The target is the transcriptional activator HlyU from Hyphomicrobiales, possibly a single domain of it.

Target sequence: MSFLKSLFGRKEAKPAGPAGPLKSIEYKGFTIHATPFPEGGQQQLSGVIEKEIDGEMKSHRFIRADRFPGAEEAADFAIAKARQLIDEQGERLFK

Starting minibinder: SEEELEAELNITFEFSPNIPRELQNFFWRIKRKVLREGRADRKLLEKYVKELEEKYGEKYPEEMKEVKRMFRILFRILQ

The two are predicted to dock like this:
């Protein structure tokens, strides 16, 4: 079960926050989703890295302590962090 | 199943560099326990936050703010 399915399964998930990722990109065969969310009046840095492997969607979610006043800035940093994680670990992110 | 639990354990939290290791260890121990037991209700969150404050609140008053925030985020994700 992909993390995106539980994020995008809006019928059961609270729709008050973002209806899906703020920004999504493809990078080296991975899909990166920037998923910042409101926390304490700011936007929490959060992202999901996904890749389909052997017919199964694999995912890794990361949460960092960093917060930002705006969601777009938080999303940009989440994507930058995700690229770094992919460069360093590749598919080892899913183990 | 155990495979689904393993996939859900594939969530990492990165603390600011100034957060003492013993606070991070407390968080990791509780995170692992909550994920294995599959229970993350508000009463359980309040219990662990109280335990955290009792054990480390006087020693690490400023760092406590970030660790409490990470607990709230963890329980929000798991509910």
């Amino acid at each position: 079960m992909s993390f995106l399915k539980s994020l995008f399964g809006r019928k059961e998930a609270k729709p008050a926050g973002p209806a899906g990722p703020l920004k999504s990109i493809e990078y080296k065969g991975f899909t990166i989703h920037a998923t910042p969310f409101p926390e304490g009046g700011q936007q929490q840095l959060s992202g999901v890295i996904e890749k389909e492997i052997d017919g199964e969607m694999k995912s890794h979610r990361f949460i960092r302590a960093d917060r930002f006043p705006g969601a777009e800035e938080a999303a940009d940093f989440a994507i930058a962090k995700a690229r770094q994680l992919i460069d360093e670990q590749g598919e080892r992110l899913f183990k | 199943s155990e495979e689904e639990l393993e996939a859900e354990l594939n969530i990492t939290f990165e603390f600011s560099p100034n957060i003492p290791r013993e606070l991070q260890n407390f968080f990791w121990r509780i995170k692992r326990k909550v994920l294995r037991e599959g229970r993350a209700d508000r009463k359980l969150l309040e219990k662990y936050v109280k335990e955290l404050e009792e054990k480390y609140g006087e020693k690490y008053p400023e760092e406590m703010k970030e660790v409490k925030r990470m607990f709230r985020i963890l329980f929000r994700i798991l509910q």

All structures and outcomes described here are computed, and none has been confirmed by experiment.

The first candidate puts asparagine in place of Glu14 and isoleucine in place of Arg76 in the starting binder, and is predicted to destabilize the complex severely. In the starting design, which remains the template, Glu14 sits on the binder's strand and forms salt bridges with target Arg64 and Lys81. Arg76, on the binder's third helix, rests against target Phe37, hydrogen-bonds to the backbone of Pro38 and pairs with Glu39. Losing both charges plausibly costs these pairings, but the candidate cannot be placed reliably on the target, and neither mutation can be blamed alone.

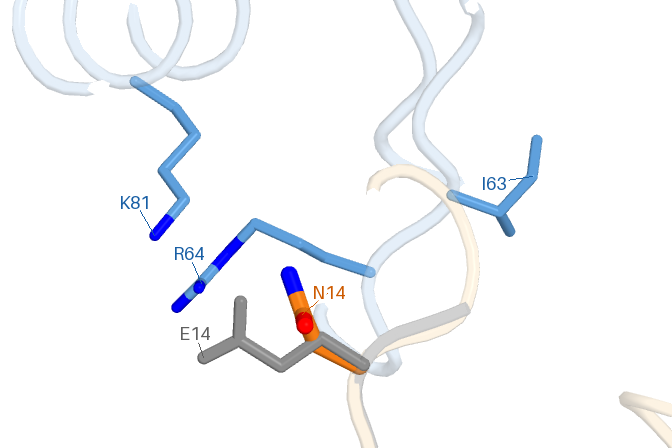
Asparagine in place of Glu14, laid onto the earlier pose near target Ile63, Arg64 and Lys81, with the old side chain gray, the new one orange and target residues blue. Here and below, any dashes link polar atoms that lie close in one sampled model; the discussion ignores those that don't recur across predictions.

With tyrosine in place of Ser16 and methionine in place of Arg76, the binder comes out far behind in the prediction. The tyrosine, in a loop, lies against target Ala65 and Asp66, where serine only grazed Ala65. Methionine keeps the contact with target Phe37 but gives up the polar bonds to Pro38 and Glu39. Binder Arg69 picks up a salt bridge with Glu39, while binder Ile11 loses contact with target Arg61. The new contacts apparently do not offset the losses, though the two mutations cannot be separated.

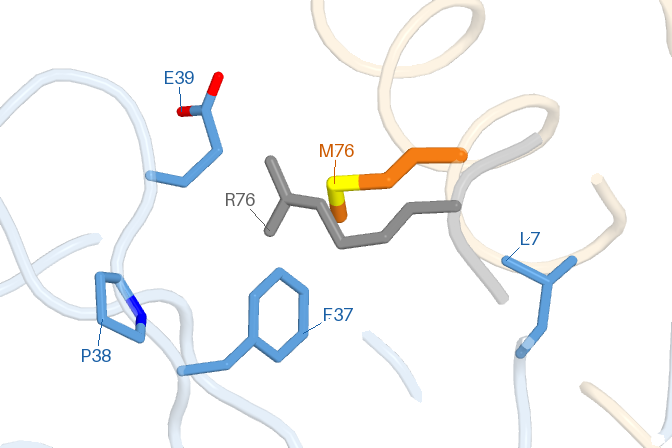
Methionine in place of Arg76, shown with target Leu7, Phe37, Pro38 and Glu39.

Glutamate in place of Ala7, together with arginine in place of Leu9, is predicted to stabilize the complex. Both lie in the loop leading into the binder's strand, and neither original residue touches the target consistently. Glu7 now rests against target Ser2, Arg9 finds no lasting partner, and the pose shifts. So small a change in their contacts does not clearly explain the gain or show which mutation supplies it. Both are carried forward in the new template.

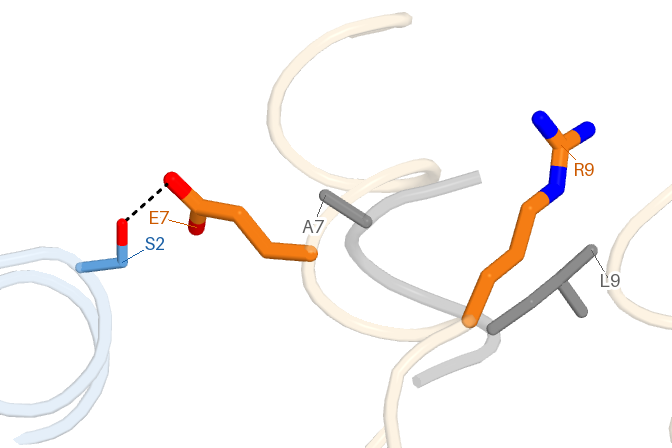
Glutamate in place of Ala7 and arginine in place of Leu9, shown with target Ser2.

The next candidate has valine in place of Thr12 and tyrosine in place of Phe13, and predicted affinity falls sharply. Valine preserves the strand's backbone hydrogen bonds with target Arg61 and Ile63, but lacks the hydroxyl that lets threonine bond to target His60. Tyrosine sits against Ile63 as phenylalanine did. Nearby, binder Asn10 loses its hold on His60 and its backbone pairing with Arg61, although binder Ile11 and Ile77 gain hydrophobic contacts. The pattern suggests that this end of the strand needs its polar bonds, but either mutation could be responsible.

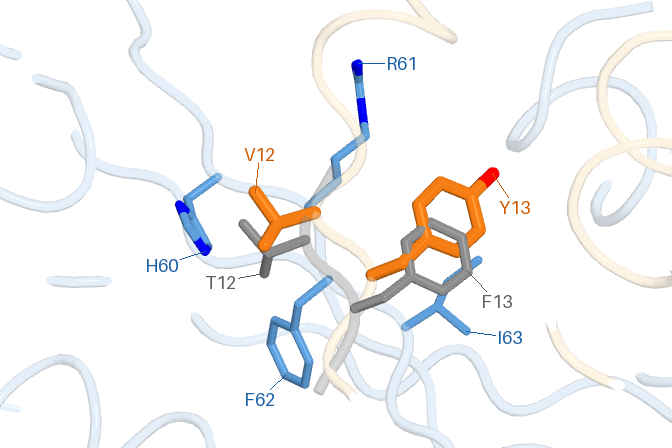
Valine in place of Thr12 and tyrosine in place of Phe13, shown with target His60, Arg61, Phe62 and Ile63.

A candidate carrying only leucine in place of Glu14 is expected to be a much weaker binder. Its backbone still pairs with target Ile63 and Ala65, and the leucine lies against Arg64 and Lys81, but the salt bridges to those two residues are gone. Because the mutation stands alone, it is good evidence that this basic patch wants a negative charge and that hydrophobic contact is a poor substitute. The earlier result with asparagine fits that reading.

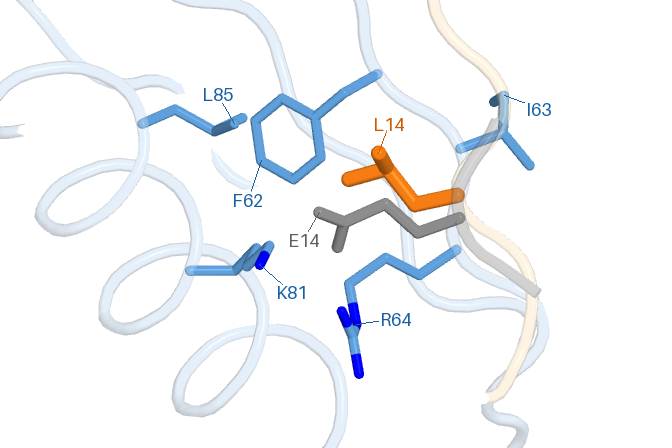
Leucine in place of Glu14, shown with target Phe62, Ile63, Arg64, Lys81 and Leu85.

For tyrosine in place of Ile11, the predicted effect is strongly negative. In the template this strand residue leans on target Arg61, whereas the candidate yields no trustworthy pose. A large ring with a polar tip may not fit where the compact, branched isoleucine does, but there are no new contacts to confirm this.

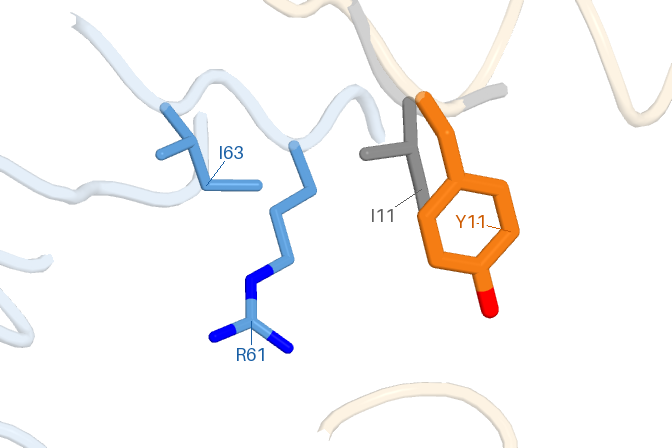
Tyrosine in place of Ile11, shown with target Arg61 and Ile63.

Asparagine in place of Arg72, combined with alanine in place of Ile77, comes out behind in the prediction. Both mutations shorten side chains on the third helix. Asparagine loses the salt bridge to target Glu39, and alanine only brushes target Arg61, where isoleucine covered both Arg61 and Ile63. Either the lost charge pair or the lost hydrophobic bulk could account for the decline.

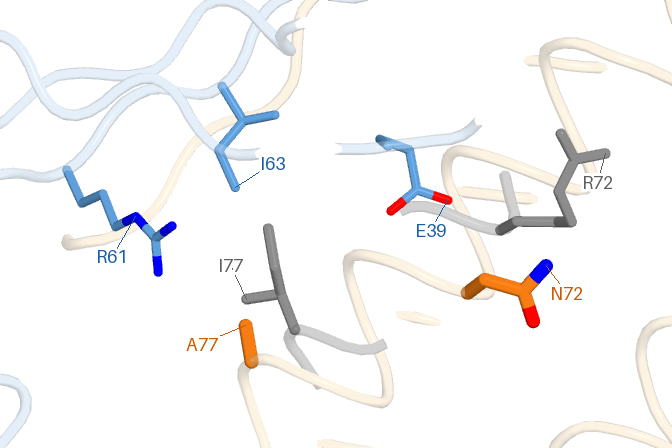
Alanine in place of Ile77 and asparagine in place of Arg72, shown with target Glu39, Arg61 and Ile63.

Alanine in place of Glu4 leaves predicted affinity essentially unchanged. The glutamate, near the binder's N-terminus, makes only glancing contact with target Arg10, and alanine makes no lasting contact at all. Opposite charges in such a loose encounter seem to contribute little. The template keeps Glu4.

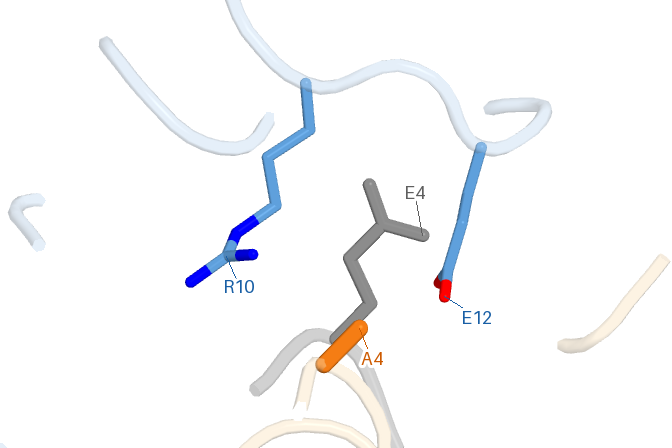
Alanine in place of Glu4, shown with target Arg10 and Glu12.

Leucine in place of Phe13 is predicted to destabilize the complex greatly. Leucine still touches target Ile63, but the neighboring contacts change: binder Asn10 and Thr12 both lose packing against target His60, Asn10 also loses its hydrogen bond to it, and Thr12 now meets target Phe62. The phenyl ring may therefore help seat the whole strand, a job that a smaller hydrophobic side chain does less well.

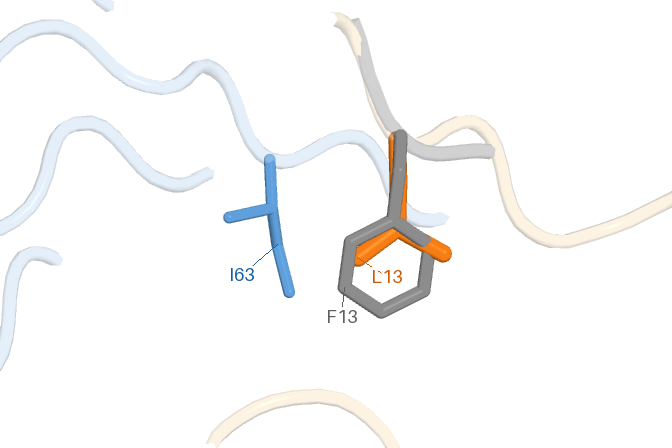
Leucine in place of Phe13, shown with target Ile63.

With valine in place of Phe15 and glutamine in place of Arg69, predicted affinity falls steeply. Phe15, just past the strand, has only marginal contact with target Ala65. Arg69 is far more involved: from the third helix it lies against target Glu39 and Arg67, despite the latter's like charge, and hydrogen-bonds to Gln44 and the backbone of Ala65. The shorter, neutral glutamine may be unable to span these partners, and removing the phenyl ring could disturb the binder's own fold. No dependable pose emerges to distinguish these explanations.

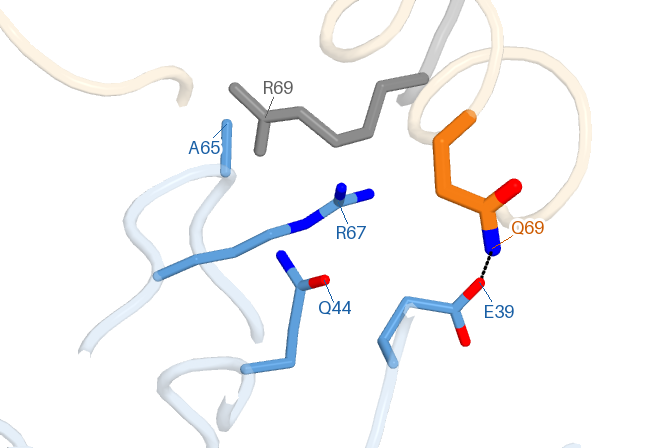
Glutamine in place of Arg69, shown with target Glu39, Gln44, Ala65 and Arg67.

The predicted effect of valine in place of Ile30 is neutral. This position in the binder's first helix makes no sustained contact with the target in either form, and trimming one methyl group appears to be tolerated. The mutation is not carried forward.

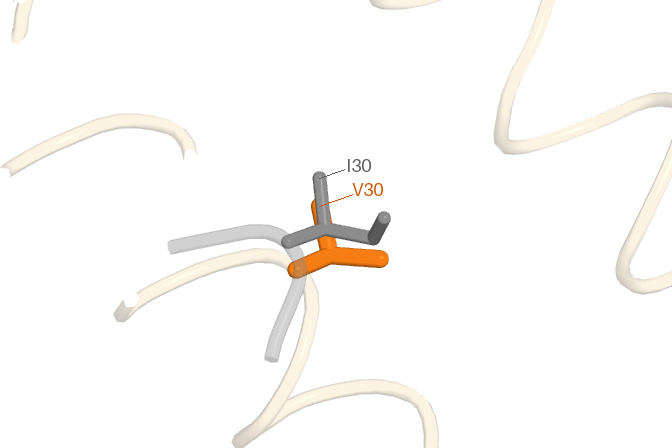
Valine in place of Ile30, with no target residue close enough to be drawn.

Serine in place of Asn18 comes out level with the template in the prediction. It swaps one small polar side chain for another in the loop after the strand, where neither engages the target. Asn18 stays.

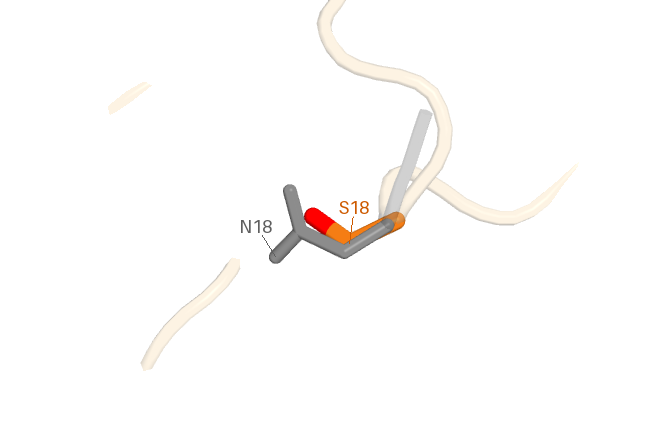
Serine in place of Asn18, with no target residue close enough to be drawn.

A candidate with leucine in place of Glu2 is expected to bind about as well as the template. Neither side chain finds a regular partner on the target, which probably explains why trading charge for hydrophobicity matters so little here. The template is unchanged.

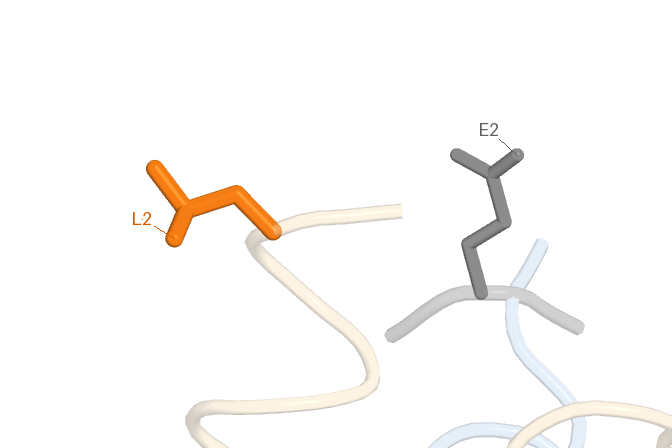
Leucine in place of Glu2, with the old binder laid onto the new pose and no target residue close enough to be drawn.

Methionine in place of Lys68 likewise makes no appreciable difference to predicted affinity, and is not kept. Although the position is next to Arg69 on the third helix, neither lysine nor methionine holds any contact with the target. Charge on this helix seems to matter only where it meets a partner.

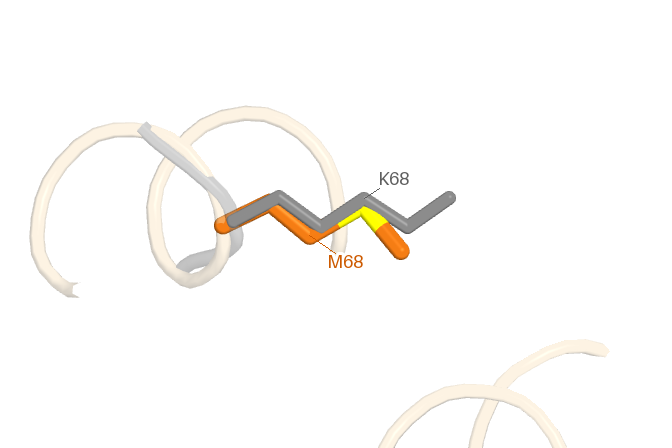
Methionine in place of Lys68, with no target residue close enough to be drawn.

Tyrosine in place of Phe13, this time with proline in place of Arg72, comes out far behind in the prediction. Tyrosine again lies against target Ile63, while the strand's contacts rearrange and binder Thr12 stops packing against target His60. Proline removes the salt bridge to target Glu39, and binder Arg69 loses its packing on Glu39 and its hydrogen bond to target Gln44. Since proline cannot donate a backbone hydrogen bond, it may distort the helix. Tyrosine at position 13 has appeared only alongside another mutation, so its own cost is uncertain.

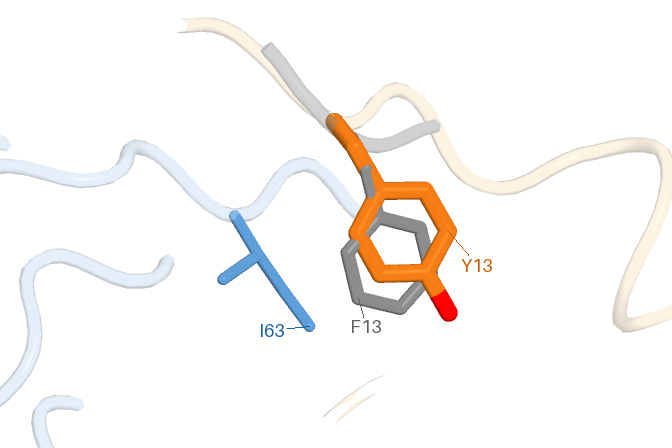
Tyrosine in place of Phe13, shown with target Ile63.

Given methionine in place of Arg69 and glutamine in place of Met70, the binder is expected to be much weaker. Methionine cannot reproduce the arginine's hydrogen bonds to target Gln44 and Ala65, and glutamine puts a polar amide where Met70 rested on the hydrophobic Ile63 and Ala65. The candidate has no reliable placement on the target. Both replacements of Arg69 accompany a large predicted loss, which suggests that it matters, although neither was tried alone.

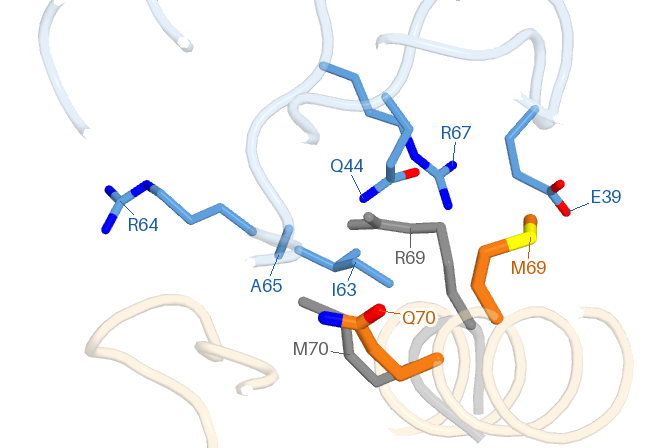
Methionine in place of Arg69 and glutamine in place of Met70, shown with target Glu39, Gln44, Ile63, Arg64, Ala65 and Arg67.

With isoleucine in place of Glu4, predicted affinity rises, and the candidate becomes the template. The faint contact with target Arg10 disappears and isoleucine makes no persistent one of its own, so the contacts do not explain the gain. Removing the charge is unlikely to be the whole reason, since alanine at this position made no difference.

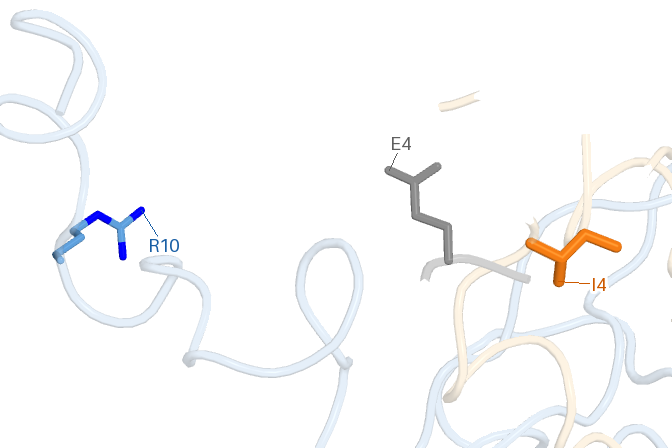
Isoleucine in place of Glu4, shown with target Arg10.

This candidate is the best overall, coming out ahead of the starting binder with a confidently predicted interface. It carries isoleucine in place of Glu4, glutamate in place of Ala7 and arginine in place of Leu9.

Final sequence: SEEILEEERNITFEFSPNIPRELQNFFWRIKRKVLREGRADRKLLEKYVKELEEKYGEKYPEEMKEVKRMFRILFRILQ

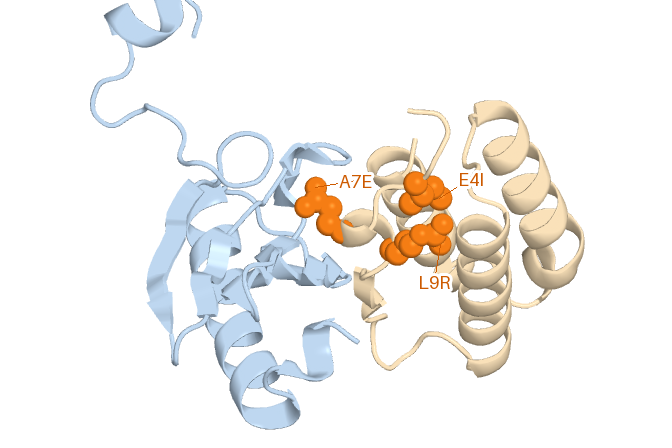
The whole final complex, with the target pale blue, the binder pale orange and the side chains that differ from the start as orange spheres.

Against this target, the predictions favor a binder strand, at positions 10 to 14, that pairs with the backbone of target Arg61, Ile63 and Ala65. The clearest side-chain preferences, each supported by a single mutation, are glutamate at 14 for target Arg64 and Lys81, phenylalanine over leucine at 13 against Ile63, and isoleucine over tyrosine at 11 against Arg61. Small polar residues appear to suit the approach to target His60, which binder Asn10 and Thr12 both hydrogen-bond. In the final model Asn10 also bonds to the backbone of target Leu93 and Phe94.

On the third helix, the evidence comes from paired mutations and modelled contacts. It favors arginines at 69 and 72, both forming salt bridges with target Glu39, and hydrophobic side chains at 70, 73 and 77 over target Ala65, Phe37, Ile63 and Arg61. Binder Arg76 also seems worth keeping, although in the final model it only packs against Phe37. The predictions argue against neutralizing the paired charges, shrinking the hydrophobic contacts or putting proline in this helix. Binder positions 2, 18, 30 and 68 tolerate the mutations tried, and the predicted gains come from the N-terminal loop, for reasons the contacts leave open.